# Single replacements in a minibinder against an Imm-5-like domain

Target, an Imm-5-like domain-containing protein from Actinomycetes (possibly one domain of it): MSLDLSDDDRRFLGLWAADCAERVLPLFEVRAPGDSRPREAIDELRVFALGGKRTARLRTVAWAALAAAREVGDPVATAAARAAGYAAGIAYIHALATPHQVNHVLGPALSQAQARELAASDAPRVGDEEIRWAIEHASPAVREVVRRLPVGNHPGHSRRSVLLQQLETGLRG

Starting design, an 83-residue minibinder: SDDDEDEFAAGELFVYFALLNSVDEFPGDPRPQELLDEYLREMEENEGDMEKGREVQRRTLRRVERVVEEEERRRRRRGGRRR

Here is the predicted structure of the unmutated complex.
Amino acid sequence: MSLDLSDDDRRFLGLWAADCAERVLPLFEVRAPGDSRPREAIDELRVFALGGKRTARLRTVAWAALAAAREVGDPVATAAARAAGYAAGIAYIHALATPHQVNHVLGPALSQAQARELAASDAPRVGDEEIRWAIEHASPAVREVVRRLPVGNHPGHSRRSVLLQQLETGLRG
Amino acid sequence: SDDDEDEFAAGELFVYFALLNSVDEFPGDPRPQELLDEYLREMEENEGDMEKGREVQRRTLRRVERVVEEEERRRRRRGGRRR
């Protein structure tokens, strides 16, 4: 089954996702100075989100940010780089109507919250505050796209599931 | 074509994120990490061959979905029993 998901929808999501990832990018850069891969992914995503084309470079920097997350060896920096990789991946959200799609859309903000929470010695209030920020930062256009996606499945009690449930519930209004 | 490359890239990332989410959601199950490692190897081995790459994507997605379904069944059994 296919979703009715346009490139303009992906661009709305992209701007939001780029802002989420950029919010925690300093946590990566302090811990991996000289590694520009997450920043490059966010920058290339913004080019697409502001009306540019999907390019081979955007695909390359998306995978490079995910590689930076795997390589850096620091959980805070890993989460921050994942936010950038998830963000760049927004340009490539698949038009399949499955619960996996909303989790991909939520990935940048989830990773943002995880990065901040980990940096604060796992203080749950910090992650909750980041989720609230991401919800409040989402434009009406972003929220309208999320409402068209199938509802995600977050049945567990893990901290990850709690954050995802908060985020999705807040975006759907 | 550009549309084919974009569709392939979308599938590529979709499967990767499904695997990554499963690793994080089910940390006590070694299968999601094993599937992720295998996926990265298979995609590298088939670089440049979109037909085989799509086959890897579809197969890997089915395998991770099966793990998720089994884990969800375990949760329902535990959650459905009253103590």

Every structure and outcome below was computed, and none was confirmed by experiment.

The site combined an aromatic and aliphatic surface, formed by target W63, L66, Y86 and Y92, with histidines H94, H100 and H104 and arginines R54, R59, R70, R82 and R160. The starting binder laid its first helix across it. The middle of that helix supplied mostly hydrophobic side chains, while acidic residues toward either end paired with target arginines. Binder L40, in helix 2, also rested against target R70.

## Y16→A

Binder Y16, in the middle of helix 1, lay against target W63 and L66 and hydrogen-bonded to R70. Cutting it back to alanine was predicted to be severely damaging relative to the starting design.

The mutant could not be placed on the target with confidence, so there were no new contacts to interpret. Tyrosine probably contributed through its broad ring, its hydroxyl or both, and alanine removed the two together.

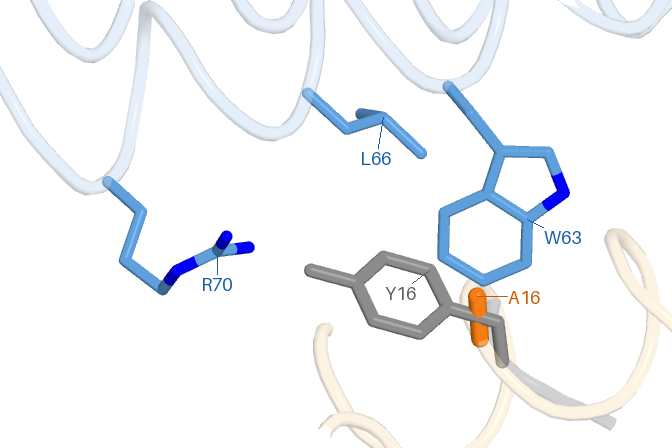
Y16→A with the old side chain in gray, the new one in orange, and target W63, L66 and R70 in blue. Each close-up shows one of several predicted models, with close polar atoms joined by dashes; the text goes by what most predictions agree on, which may be fewer bonds.

## F17→M

Next door, binder F17 nestled against target L66, Y86 and H104. A methionine here was predicted to be highly damaging, and the starting design remained the current lead.

No reliable binding arrangement emerged. Methionine is hydrophobic and fairly large, but its flexible chain may be a poor substitute for a flat, rigid ring beside the target's tyrosine and histidine.

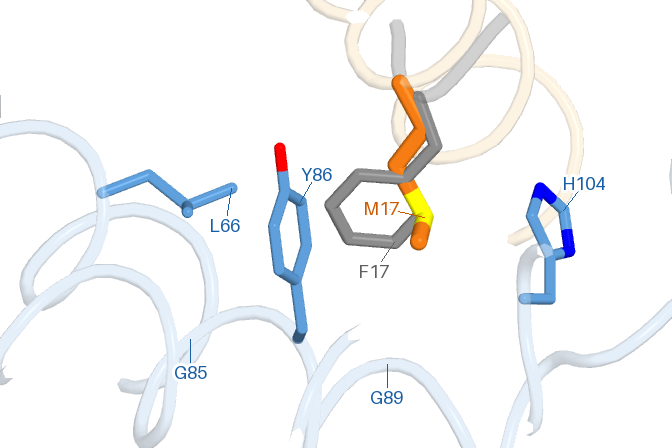
F17→M with target L66, G85, Y86, G89 and H104.

## L20→G

One turn farther along helix 1, binder L20 leaned on target R82 and Y86. Its replacement with glycine was predicted to do heavy damage.

The binder's position on the target became uncertain. Glycine offers no side chain for packing and also tends to destabilize helices, and either effect could have been responsible.

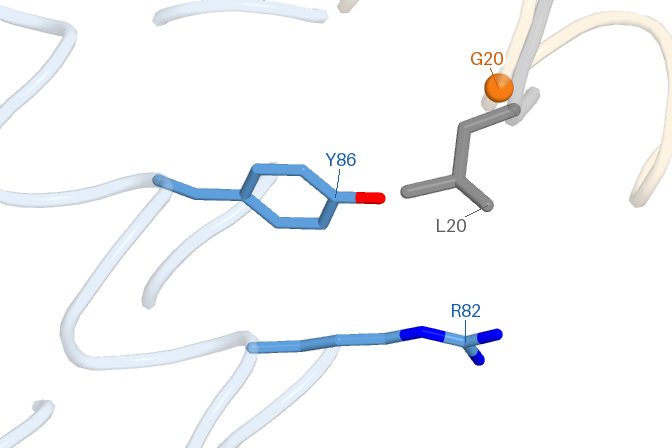
L20→G beside target R82 and Y86.

## A10→V

The small methyl group of binder A10, in helix 1, touched target Y92 and H94. Enlarging it to valine was predicted to be strongly damaging.

V10 kept both neighbors and also reached target R54, while binder F17 gained contact with target G85 and G89. However, binder E5 and D6 lost their salt bridges to target R59, and D6 stopped packing against R54. The branched side chain may have nudged this end of the helix out of position, costing more than the added packing returned.

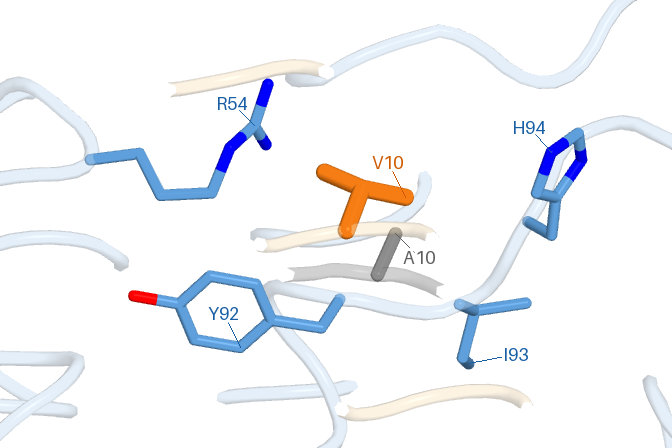
A10→V among target R54, Y92, I93 and H94.

## E25→N

Binder E25, at the far end of helix 1, formed a salt bridge with target R160. Changing it to asparagine was predicted to be advantageous. This mutant became the current lead, and N25 was carried forward.

The shorter, neutral side chain only grazed target P155, S158, R160 and S161, and binder D6 picked up a contact with target Y92. These contacts do not clearly explain the gain. Possibly, removing a negative charge next to binder D24 let the end of the helix settle more comfortably.

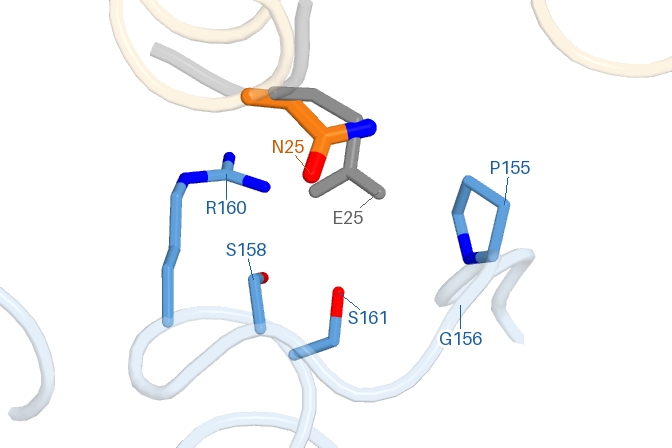
E25→N near target P155, G156, S158, R160 and S161.

## F17→L

In the new lead, binder F17 still sat against target L66, Y86 and H104. Leucine in its place was predicted to be very damaging.

As with methionine, the prediction yielded no dependable complex. Leucine suits a helix and is strongly hydrophobic, which suggests that the missing feature was the shape, reach or aromatic character of the ring.

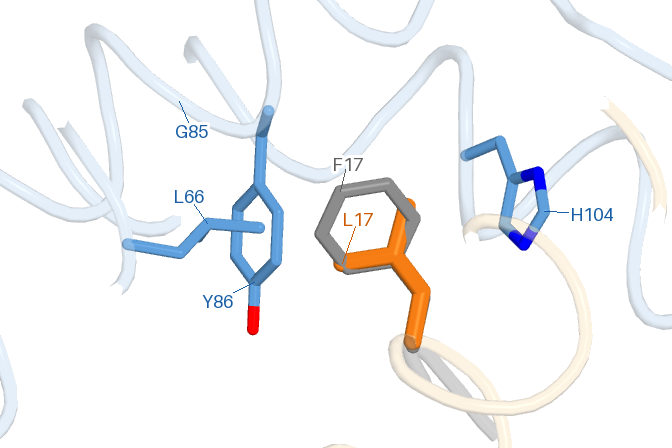
F17→L with target L66, G85, Y86 and H104.

## L13→I

Binder L13, in helix 1, contacted the rings of target W63 and Y92. This mutant exchanged it for its isomer, isoleucine. The predicted damage was large.

I13 still met both rings and added target G89, and binder N25 gained a hydrogen bond to target R160. Meanwhile, binder D6 lost its packing against target Y92, as did binder L20 against target R82. Isoleucine branches right next to the backbone, which may have altered how the helix sat along the site.

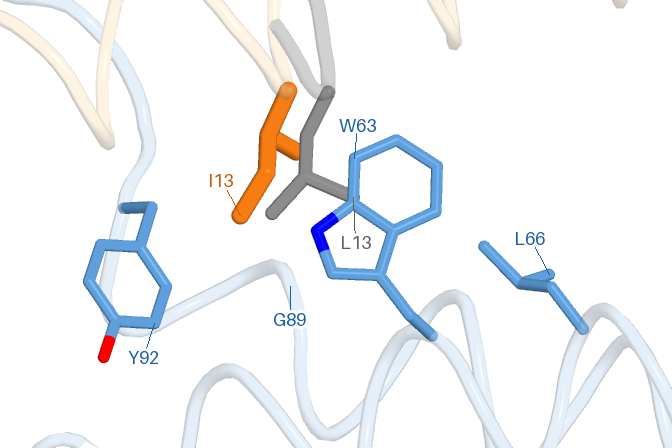
L13→I surrounded by target W63, L66, G89 and Y92.

## N21→D

Binder N21, also in helix 1, hydrogen-bonded to target Y86 and R160 and lay against that arginine. Converting its amide to the carboxylate of aspartate was predicted to be severely damaging.

D21 formed a salt bridge with R160 but no longer bonded to Y86. Elsewhere, binder E12 and N25 gained hydrogen bonds to target W63 and R160, respectively, and binder D6 lost contact with target Y92. The link to Y86 probably mattered more than the new charge pair, and a charged group can also be costly to pull out of water.

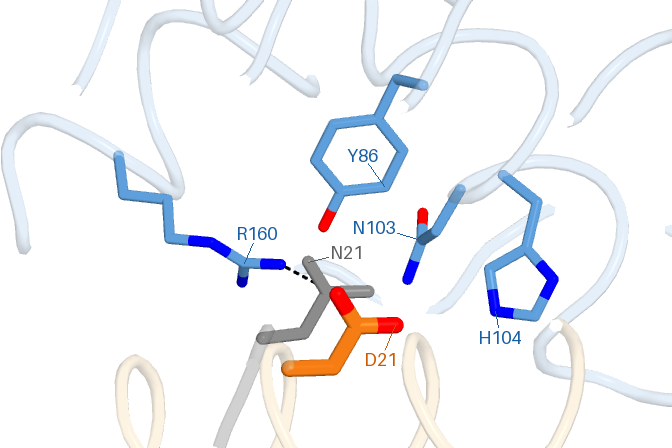
N21→D alongside target Y86, N103, H104 and R160.

## R81→H

Binder R81, near the end of helix 3, had no persistent contact with the target. Histidine was predicted to be tolerated, performing about as well as the current lead, and was not adopted.

H81 found no stable partner either, as would be expected for a position outside the interface.

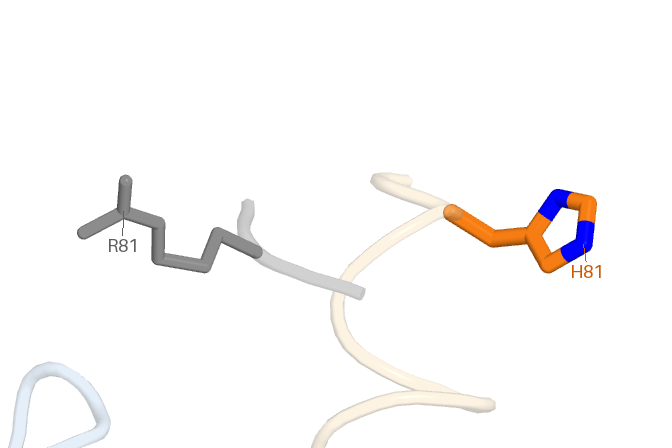
R81→H with the earlier binder overlaid on the new pose and no target residue near enough to draw.

## F17→S

This replacement put a small, polar serine where binder F17 had met target L66, Y86 and H104. It was predicted to be highly damaging.

Once more, the binder had no trustworthy placement. Serine gives up both the ring and the hydrophobic bulk, but methionine and leucine had already suggested that bulk alone was insufficient. Loss of the ring is the simplest explanation for all three.

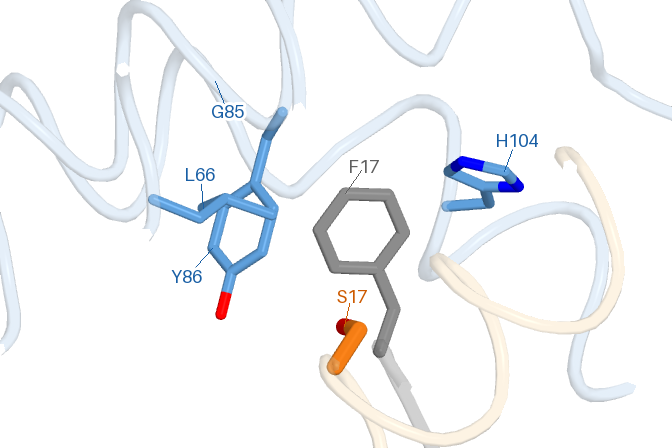
F17→S facing target L66, G85, Y86 and H104.

## D24→W

Binder D24, late in helix 1, made a salt bridge with target R82. Severe damage was predicted when tryptophan took its place.

The modelled complex was too uncertain to show what W24 touched. The replacement removed a negative charge near target arginines and introduced a very bulky ring, so lost attraction and crowding are both plausible causes.

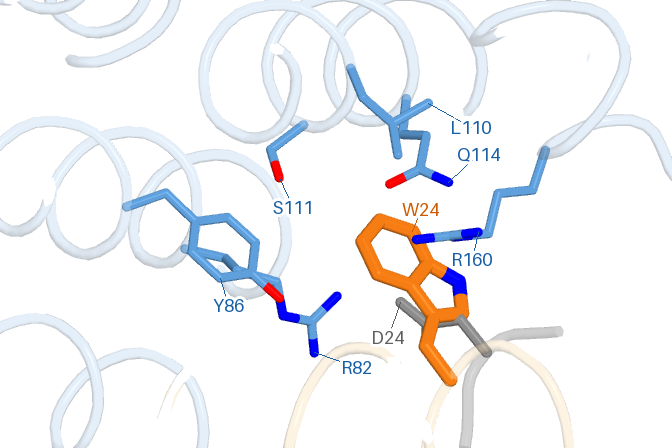
D24→W with target R82, Y86, L110, S111, Q114 and R160.

## L13→V

Here binder L13, the partner of target W63 and Y92, was shortened to valine. Compared with the current lead, this was predicted to be strongly damaging.

No convincing bound structure resulted. Valine shares isoleucine's branching near the backbone and has less reach. Together, the two mutants suggest that leucine's particular shape, perhaps helped by its greater preference for helices, suited this spot.

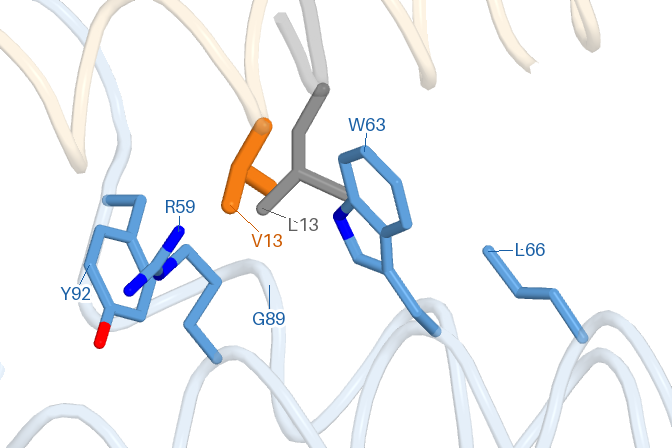
L13→V among target R59, W63, L66, G89 and Y92.

## R83→N

Binder R83, in the loop at the C-terminus, did not engage the target consistently. Asparagine was predicted to be tolerated, with essentially no change, and the current lead kept its arginine.

N83 likewise formed no lasting contact, so this side chain probably contributed little to the interface.

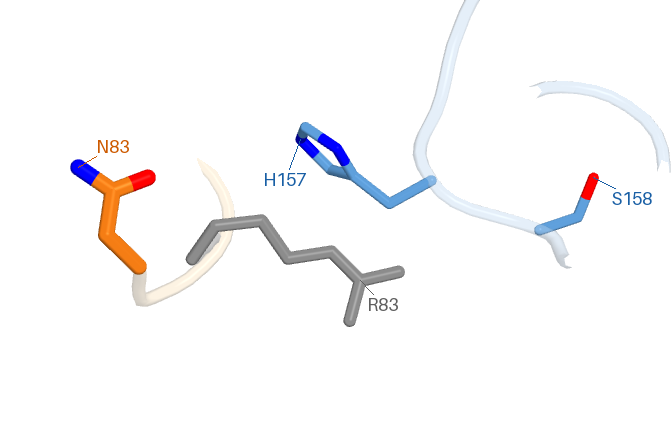
R83→N near target H157 and S158.

## R81→L

Binder R81, which had no regular partner on the target, was changed to hydrophobic leucine. The predicted effect was neutral, and the replacement was not retained.

L81 also stayed unengaged. Binder D6 lost its packing against target Y92 at no evident cost, which suggests that this contact was not the main reason for the outcomes of earlier mutants that gained or lost it.

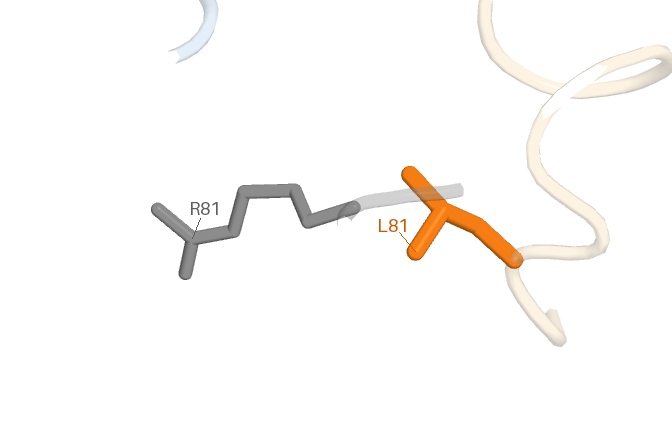
R81→L with the earlier binder superimposed on the new pose and no target residue within drawing range.

## A18→T

Binder A18 sat in helix 1 beside F17, without a consistent target contact of its own. Threonine there was predicted to be advantageous, and this mutant, still carrying N25, became the current lead.

T18 rested against target H100 and hydrogen-bonded with H104, including through the backbone. Binder F17 gained contact with target G85 and G89, while binder D24 gave up its salt bridge to target R82 and gained a hydrogen bond to Q114. Binder D6 and N21 stopped packing against target Y92 and R160, respectively. Threonine carries both a methyl and a hydroxyl, which likely let it engage histidines that alanine had left unused, although the surrounding adjustments may also have helped.

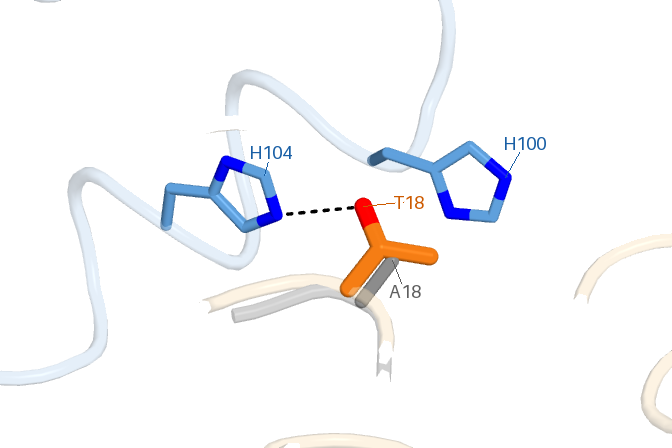
A18→T next to target H100 and H104.

## The final design: E25→N + A18→T

The best design overall combined the two retained replacements: SDDDEDEFAAGELFVYFTLLNSVDNFPGDPRPQELLDEYLREMEENEGDMEKGREVQRRTLRRVERVVEEEERRRRRRGGRRR

It was predicted to be far better than the starting design, with a confidently modelled interface. In that structure, binder D24 formed a salt bridge with target R160, and N25 lay against the same arginine. From helix 3, binder E65 hydrogen-bonded to target H100, and binder R75 to the backbone of target P155, though neither position was tested.

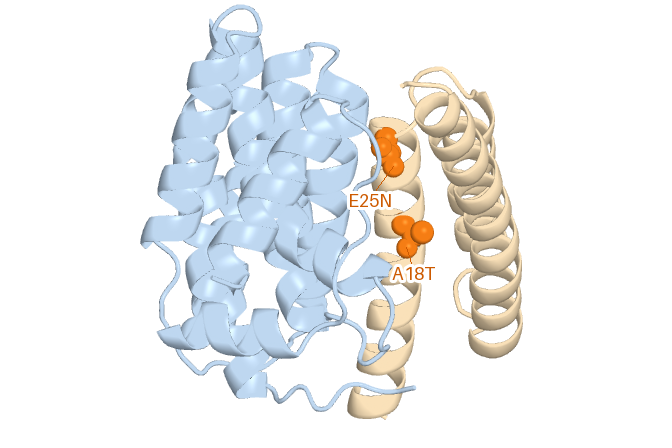
The whole final complex, with the target in pale blue, the binder in pale orange, and the side chains from E25→N + A18→T as orange spheres.

## What this target wants from a binder

The predictions favor a helix with a closely fitted hydrophobic face. That means leucine at binder position 13 against target W63 and Y92, tyrosine at 16 against W63, L66 and R70, phenylalanine at 17 against L66, Y86 and H104, and leucine at 20 against R82 and Y86. Binder position 10 did better as alanine than as valine. Binder F14 by the target's histidines, and E5 and D6 by its arginines, also took part but were never varied.

Around that core, the predictions favor compact polar side chains on the binder: threonine at 18 for target H100 and H104, neutral asparagine at 21 for target Y86, aspartate at 24, and asparagine over glutamate at 25. They argue against removing the rings at 16 or 17, branching near the backbone at 10 or 13, glycine at 20 and a bulky ring at 24. Despite the target's many arginines, a salt bridge was not automatically a predicted gain, as positions 21 and 25 showed. The replacements at binder positions 81 and 83 made little predicted difference, leaving the contact face of helix 1 as the place where side-chain choice counted.